The target is a dinitrogenase iron-molybdenum cofactor biosynthesis domain-containing protein from Bacteroidales.

Target sequence: MYRIAIASSNGENVDLHFAQAASFLIYEITKDGVDFIDDRPVVLPEKEHVHNEENMDAVIELLNDCVAVFVLKIGMRSSRQLYARGLKSFEVSYPLHHIFRTLVDNLQRGKIKVL

Starting nanobody, numbered sequentially: QVQLVESGGGSVQAGGSLRLSCAASGKTFSISMMGWFRQAPGKEREGVAALLILFNQPYYADSVKGRFTVSLDNAKNTVYLQMNSLKPEDTALYYCAAHLDAYSFDQLIGGVDYWGQGTQVTVSA

Here is the predicted structure of the unmutated complex.
């Protein structure tokens, strides 16, 4: 089993750019299915709003139990910083249920290249 | 190690279609993305289209969007590039590319682990 983070405004679609996500939805993927864990807000500087790529240490710490983050878009610099900390960043445009079915099927089939 | 062999290149008149194939062999289970790059004479190699294998998620350069389609045949470990409405500016050497650890188009463009030898596409006016 493993945990993933999803940038979603509605819990149904991956619809947020990494830079714009005010929070991440956390799910646990098992061979038996998917469990919702929590909704983790990103702490922003009080005096002005900054994009997540300017708060990378905070985002990495927020997602330290995750192996992957699913976003609509992410910049190269941010994706490299996440990767250096063990967090794969996927750019996908599918509904969450499609992502979940794919990940659960991948675990059930014993495919080696899983998250 | 992964080996990539392209086929399907050739000459066609503008408005025509071609289908490129890239057969992967070796440790193909470790490939995260496969894609197509092209290089015209005197120009830098550029990304054209790619597929994130696990999710079957396609990506396209703006210059080919709506005209080209990338797809995968899992049984044959083969990625296809269907090229429709071809233009003379599509004339280039087309390379198959594979990456073991890319999960977005920009990540693939930033570095490629394995290249094919290329197949020529020529589009005449």
């Amino acid at each position: 089993m493993y945990r993933i983070a999803i940038a979603s405004s509605n819990g149904e679609n991956v619809d947020l750019h990494f830079a714009q996500a005010a929070s991440f939805l956390i799910y646990e993927i098992t061979k038996d299915g998917v469990d919702f864990i929590d909704d983790r807000p990103v702490v922003l500087p009080e005096k002005e709003h900054v994009h997540n790529e300017e708060n990378m240490d905070a985002v990495i710490e927020l997602l330290n139990d995750c192996v992957a983050v699913f976003v609509l878009k992410i910049g190269m610099r941010s994706s490299r910083q996440l990767y250096a900390r063990g967090l794969k960043s996927f750019e996908v445009s599918y509904p969450l249920h499609h992502i979940f079915r794919t990940l659960v099927d991948n675990l059930q089939r014993g495919k080696i290249k899983v998250l | 190690q992964v080996q990539l062999v392209e086929s399907g290149g050739g000459s066609v008149q503008a408005g025509g279609s071609l289908r490129l194939s890239c057969a992967a062999s070796g440790k193909t289970f470790s490939i995260s993305m496969m894609g197509w790059f092209r290089q015209a004479p005197g120009k830098e190699r550029e990304g054209v289209a790619a597929l994130l294998i696990l999710f079957n998620q396609p990506y396209y350069a703006d210059s080919v969007k709506g005209r080209f389609t990338v797809s995968l045949d899992n049984a044959k470990n083969t990625v296809y590039l269907q090229m429709n409405s071809l233009k003379p500016e599509d004339t280039a050497l087309y390379y198959c590319a594979a990456h073991l650890d890319a999960y977005s188009f920009d990540q693939l463009i930033g570095g490629v682990d394995y290249w094919g030898q290329g197949t020529q596409v020529t589009v005449s006016a």

All structures and binding effects here are model predictions, so experiments might show something different.

The first trial, Leu52Trp in the binder's CDR2, is predicted to be strongly affinity-reducing. Leu52 only grazes target Phe90, Glu91 and Val92, and with tryptophan the complex cannot be placed reliably. The likely reading is that there is too little room for such a large ring.

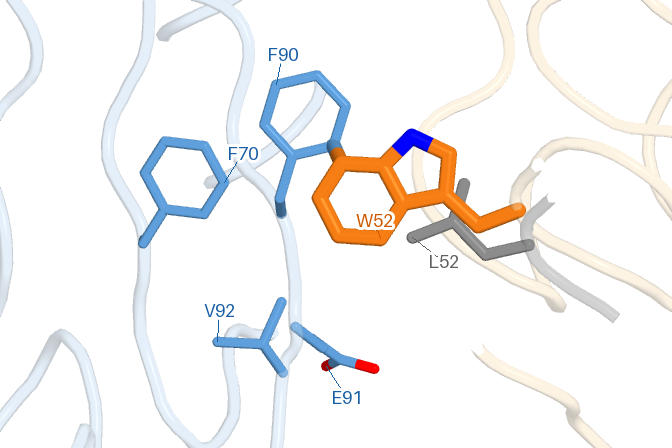
Leu52Trp beside target Phe70, Phe90, Glu91 and Val92, with the old side chain gray, the new one orange and target residues blue. These views use one predicted model apiece and draw its polar contacts as dashes; the text goes by what most predictions agree on, which may be fewer bonds.

Predicted affinity after Tyr103Ile, in CDR3, is much reduced. The tyrosine rests against target Lys88 and Phe90, while its backbone hydrogen-bonds to that of target Glu91. Isoleucine gives no dependable binding mode, perhaps because a short, branched side chain cannot cover the strand as the ring does.

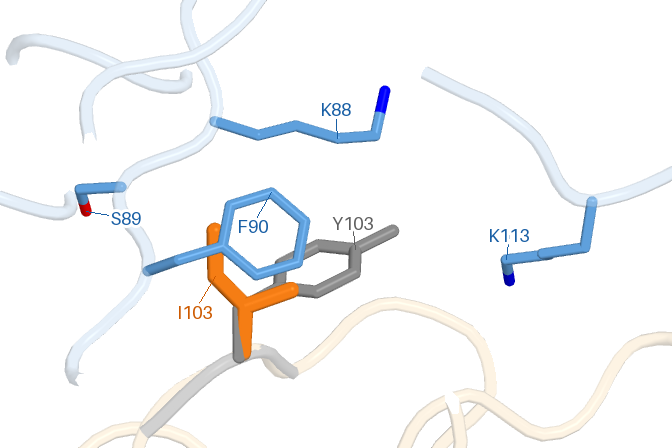
Tyr103Ile laid onto the earlier pose, near target Lys88, Ser89, Phe90 and Lys113.

Introducing Tyr103Phe also lowers predicted affinity, though less severely. The ring that lies against target Lys88 and Phe90 is retained, yet the pose becomes uncertain. This suggests the hydroxyl matters too, although the template's contacts don't show why.

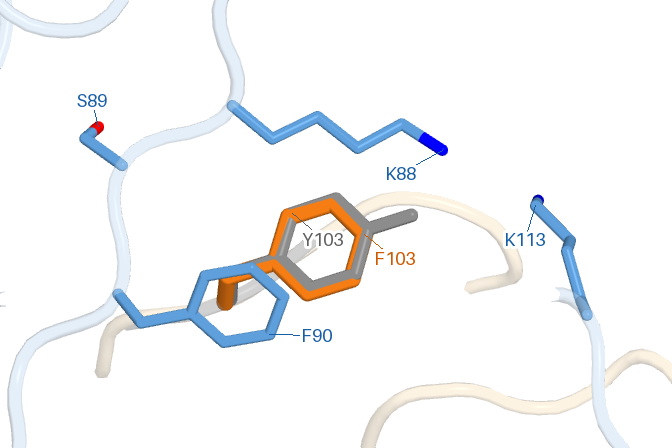
Tyr103Phe with target Lys88, Ser89, Phe90 and Lys113.

Asp101Met, in CDR3, is modelled as affinity-reducing. Aspartate both leans on target Tyr83 and hydrogen-bonds to it. Methionine still touches the tyrosine but loses the bond, so nonpolar contact alone appears to be a poor substitute.

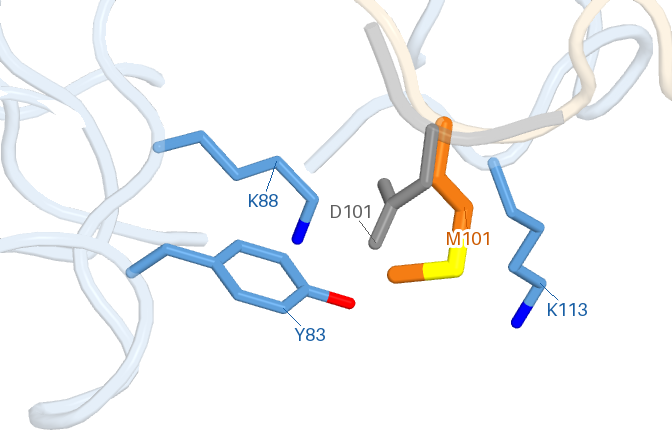
Asp101Met with target Tyr83, Lys88 and Lys113.

After Ser30Asp in CDR1, computed affinity is greatly improved. Either residue makes a backbone hydrogen bond to target Lys113, and neighboring binder Phe29 now settles against target Lys111. A negative charge plausibly suits this lysine-rich loop, but no salt bridge appears, so the contacts only partly explain the gain. This design becomes the template.

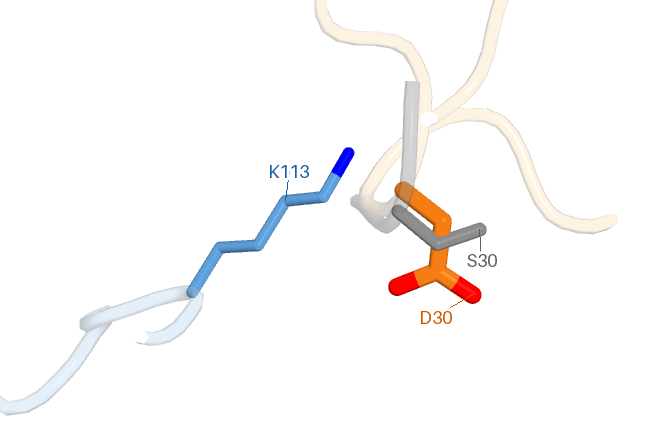
Ser30Asp next to target Lys113.

Putting Ser104Trp into CDR3 sharply decreases predicted affinity. Serine sits snugly against target Glu91, whereas tryptophan hardly reaches it and the binder shifts. Binder Asp30 and Ser32 now bond to target Lys88, and binder Leu100 meets target Tyr83. However, CDR1 lets go of target Lys111 and Lys113, and binder Phe55 leaves target Leu103. The bulky ring probably forces a poorer fit.

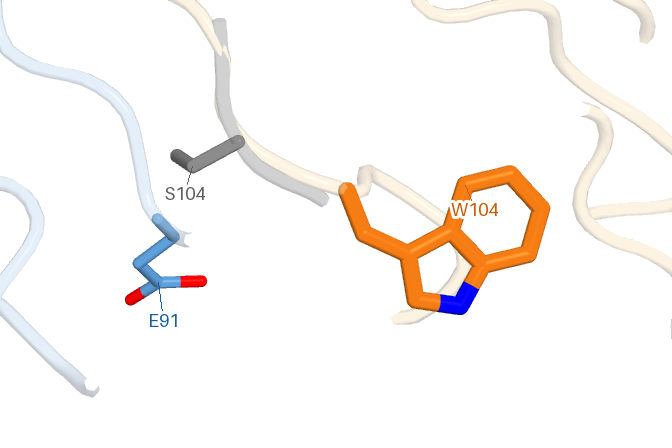
Ser104Trp next to target Glu91.

The paired swaps Leu54His and Tyr103Trp are predicted to be strongly affinity-reducing. In the template, CDR2's Leu54 lies against Thr102 and Asn106 on a target helix, and binder Tyr103 covers target Lys88 and Phe90. The variant has no reliable pose. Either the more polar histidine or the larger tryptophan could be responsible.

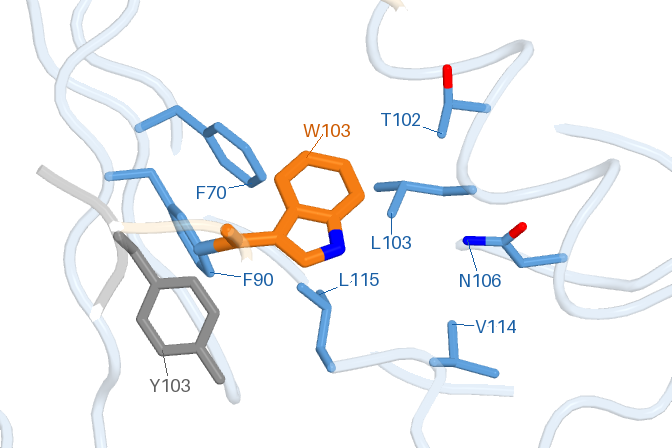
Tyr103Trp, in a view showing target Phe70, Phe90, Thr102, Leu103 and Asn106.

Expected affinity after Phe29Pro in CDR1 is essentially unchanged. The phenylalanine's contact with target Lys111 disappears, and proline finds no lasting partner. That contact therefore seems dispensable, and is unlikely to be the main reason Ser30Asp helps. The template keeps Phe29.

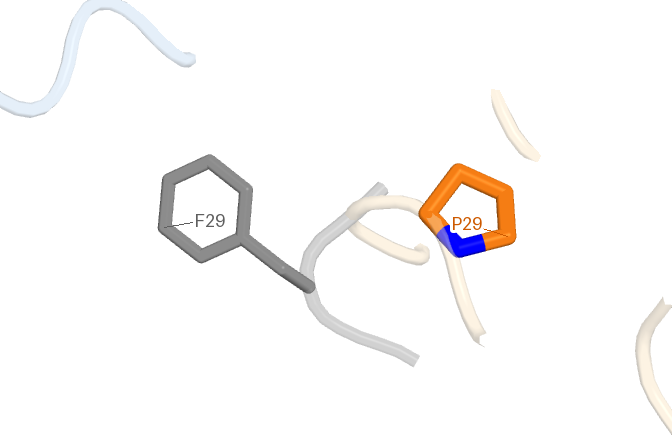
Phe29Pro with the old binder laid onto the new pose, and no target residue close enough to draw.

Introducing Gly110Asp into CDR3 increases predicted affinity. Glycine merely brushes target Met76, while aspartate nestles against it and forms a salt bridge with Arg80 on the same helix. Giving that arginine an oppositely charged partner is the likely benefit, and Asp110 joins the template.

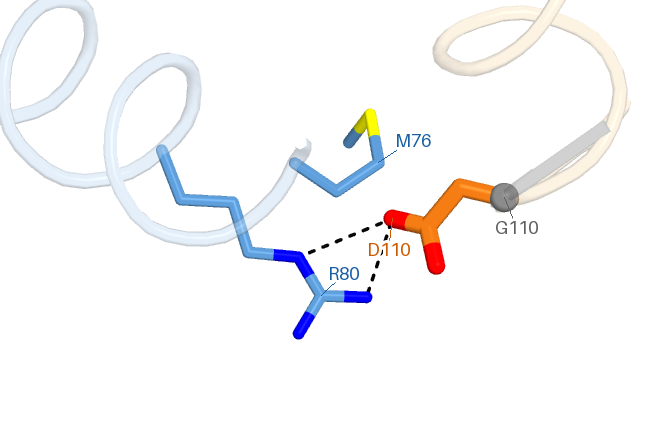
Gly110Asp with target Met76 and Arg80.

Asp101Ser together with the reversion Asp110Gly comes out as strongly affinity-reducing in the model. Serine loses the hydrogen bond and most of the contact with target Tyr83, and glycine gives up the bridge to target Arg80. Binder Asp106 and Gln107 also leave target Met76, and Gln107 loses its bond to target Ser79. Both swaps probably loosen CDR3's hold on this helix.

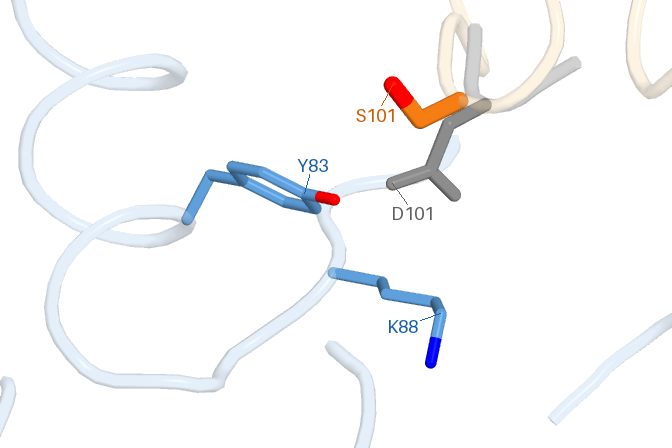
Asp101Ser with target Tyr83 and Lys88.

Predicted affinity after Ile31Asp in CDR1 is far lower. Isoleucine only skims target Lys113, whereas aspartate forms a salt bridge with target Lys88. Binder Tyr103 also bonds to that lysine, and the backbone of binder Phe55 to target His98, while binder Phe29 leaves target Lys111 and Lys113. These contacts don't readily explain so large a drop, but they show that a new salt bridge is no guarantee of improvement.

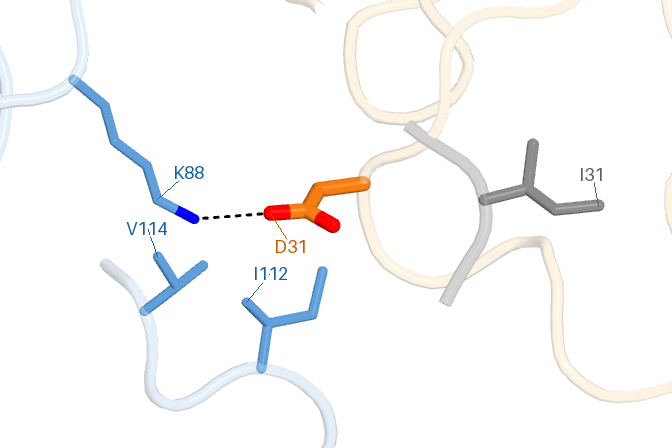
Ile31Asp with the old binder laid onto the new pose, near target Lys88, Ile112 and Val114.

Introducing Gln107Lys into CDR3 greatly decreases predicted affinity. Glutamine touches target Met76 and hydrogen-bonds to target Ser79 and Ser89, including the latter's backbone. Lysine holds no stable contact here. An amide can both donate and accept hydrogen bonds while lysine only donates, which may be why it cannot take over in this template.

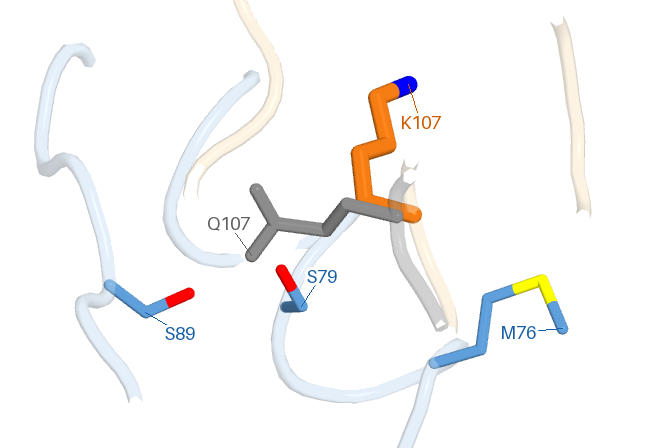
Gln107Lys with target Met76, Ser79 and Ser89.

Asp101Asn combined with Gln107Lys is predicted to be affinity-enhancing. The binder moves into a different pose. Asn101 stays against target Tyr83, though without the hydrogen bond, and now touches target Ser89 and bonds to its backbone. Lys107 keeps the contact glutamine had with target Met76, but trades the serines for a bond to the backbone of target Ile74 and a salt bridge with target Glu91.

Elsewhere, binder Asp30 bonds to target Tyr83 and Lys88, and binder Ser32 to Lys88, while binder Phe55 slips off target Phe90, Val92 and Leu103. Since Lys107 alone fares so badly, its value depends on Asn101, which may take over the Ser89 backbone bond and leave lysine free to reach elsewhere. Asn101 is not tested alone, and both swaps enter the template.

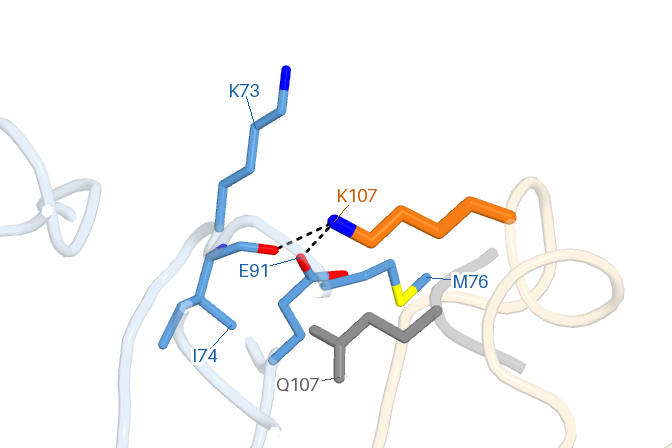
Gln107Lys with the old binder laid onto the new pose, near target Lys73, Ile74, Met76 and Glu91.

With Asn101Lys and Gly111Thr in CDR3, computed affinity is much reduced. Lys101 lies along target Ser79 and Tyr83 but loses the bond to target Ser89. Thr111 presses against target Met76, which glycine scarcely touches. Binder Lys107 loses that methionine, and the salt bridge from binder Asp113 to target Arg80 breaks. The lost polar links probably matter, but the cost can't be assigned to either swap.

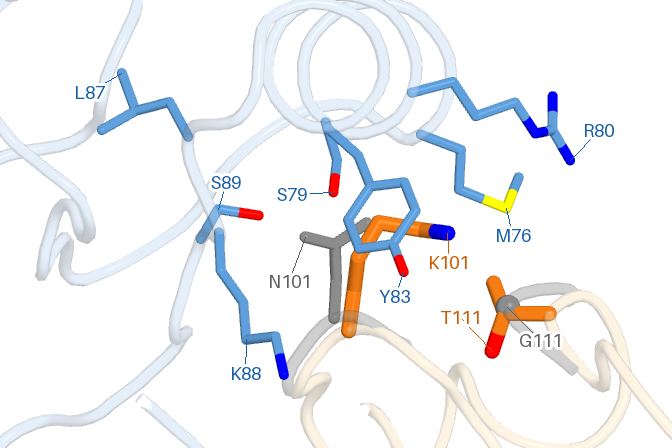
Asn101Lys and Gly111Thr with target Met76, Ser79, Arg80, Tyr83 and Ser89.

Introducing Leu54Val into CDR2 leaves predicted affinity about the same. Leucine now reaches target Phe90, Thr102, Leu103, Asn106 and Leu115, and the shorter valine retains only Leu115. Meanwhile binder Phe55 regains target Phe90, and the backbones of binder Phe29 and Ile31 bond to target Lys113, which may compensate. Leu54 stays in the template.

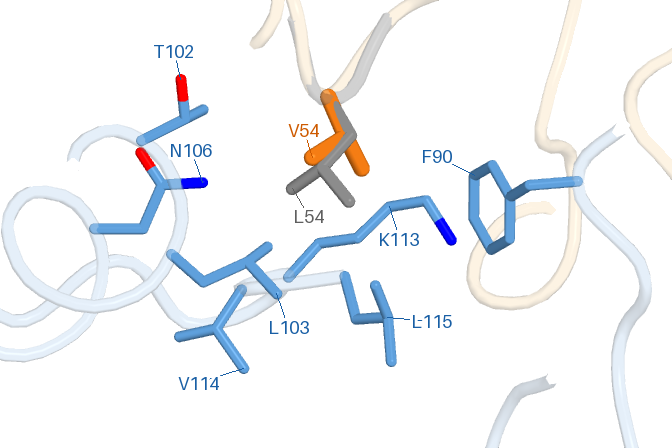
Leu54Val with target Phe90, Thr102, Leu103, Asn106 and Leu115.

Gln57Ile in CDR2 plus Gly111Val in CDR3 is modelled as affinity-reducing. Isoleucine makes fuller contact with target Tyr94 than glutamine does, and binder Tyr59 gains a bond to the same residue. Valine moves against target Met76, but binder Tyr103 and Lys107 lose that methionine, and binder Ser104 loses its bond to target Glu91. Crowding at position 111 is plausible, although the swaps aren't separated.

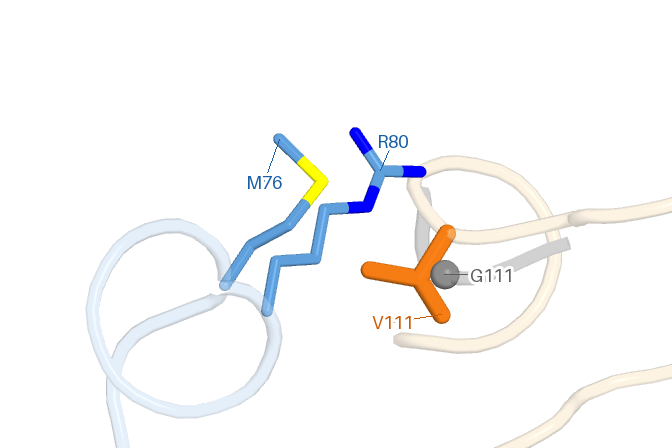
Gly111Val with target Met76 and Arg80.

Predicted affinity after the CDR3 swaps Ala102Phe and Gly111Thr is far lower. Phenylalanine preserves alanine's backbone bonds to target Ser89 and Glu91, and extends its side-chain contact from target Phe90 to Glu91 and Val92. Thr111 again meets target Met76, while binder Lys107 leaves it and ends up near the like-charged target Lys73. Every variant with a side chain at 111 separates Lys107 from Met76, which hints that glycine leaves needed room, but each also carries another swap.

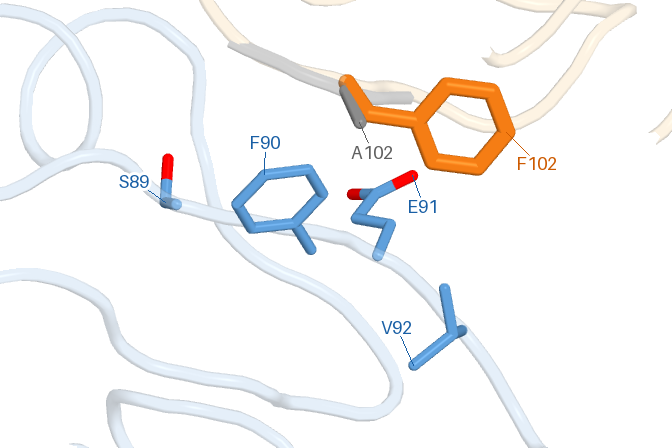
Ala102Phe with target Ser89, Phe90, Glu91 and Val92.

Introducing Phe55Pro in CDR2 and Val112Thr in CDR3 greatly decreases predicted affinity. Phe55 sits among target Phe70, Tyr94, His98, Ile99 and Thr102, whereas binder Val112 only grazes target Arg80. No trustworthy pose remains. Losing the aromatic ring and constraining the loop with proline is the more obvious explanation, though threonine may contribute.

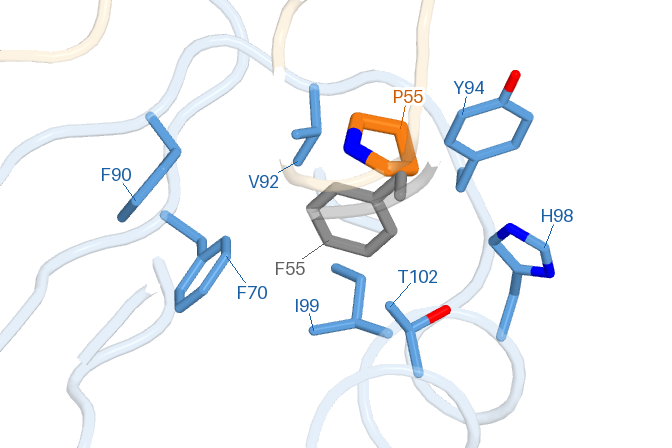
Phe55Pro with target Phe70, Tyr94, His98, Ile99 and Thr102.

The best design overall carries Ser30Asp, Asp101Asn, Gln107Lys and Gly110Asp. It is predicted to bind far better than the starting nanobody, and its interface is modelled with confidence.

Final sequence: QVQLVESGGGSVQAGGSLRLSCAASGKTFDISMMGWFRQAPGKEREGVAALLILFNQPYYADSVKGRFTVSLDNAKNTVYLQMNSLKPEDTALYYCAAHLNAYSFDKLIDGVDYWGQGTQVTVSA

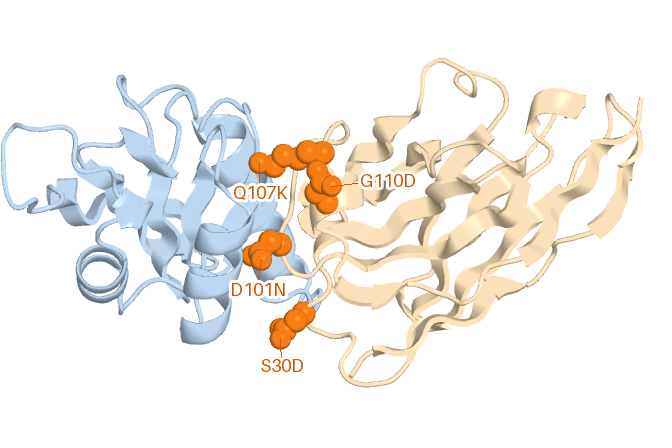
The whole final complex, with the target pale blue, the binder pale orange and side chains that differ from the start as orange spheres.

Against this target, the predictions favor a hydrophobic CDR2, with an aromatic residue at 55 against the patch around target Phe70, Tyr94 and Ile99, and leucine or valine at 54. In CDR3, they favor Ala102 pairing its backbone with target Ser89 and Glu91, a small serine at 104 bonding to Glu91, and tyrosine at 103, which in the final pose meets target Met76 and Ser79.

Around that core, the predictions reward well-placed polar groups. Binder Asp30 ends up bonded to target Tyr83 and Lys88, and Asn101 with Lys107 ties the loop to target Ser89 and Glu91. Aspartate is also favored at binder position 110, although in the final pose it is binder Asp113 that bridges to target Arg80.

The predictions argue against tryptophan at binder positions 52 and 104, aspartate at 31, methionine at 101, replacing Tyr103, and installing Lys107 while 101 is still aspartate. More tentatively, because the evidence comes from paired swaps, they favor keeping binder Phe55, Ala102 and Gly111 as they are.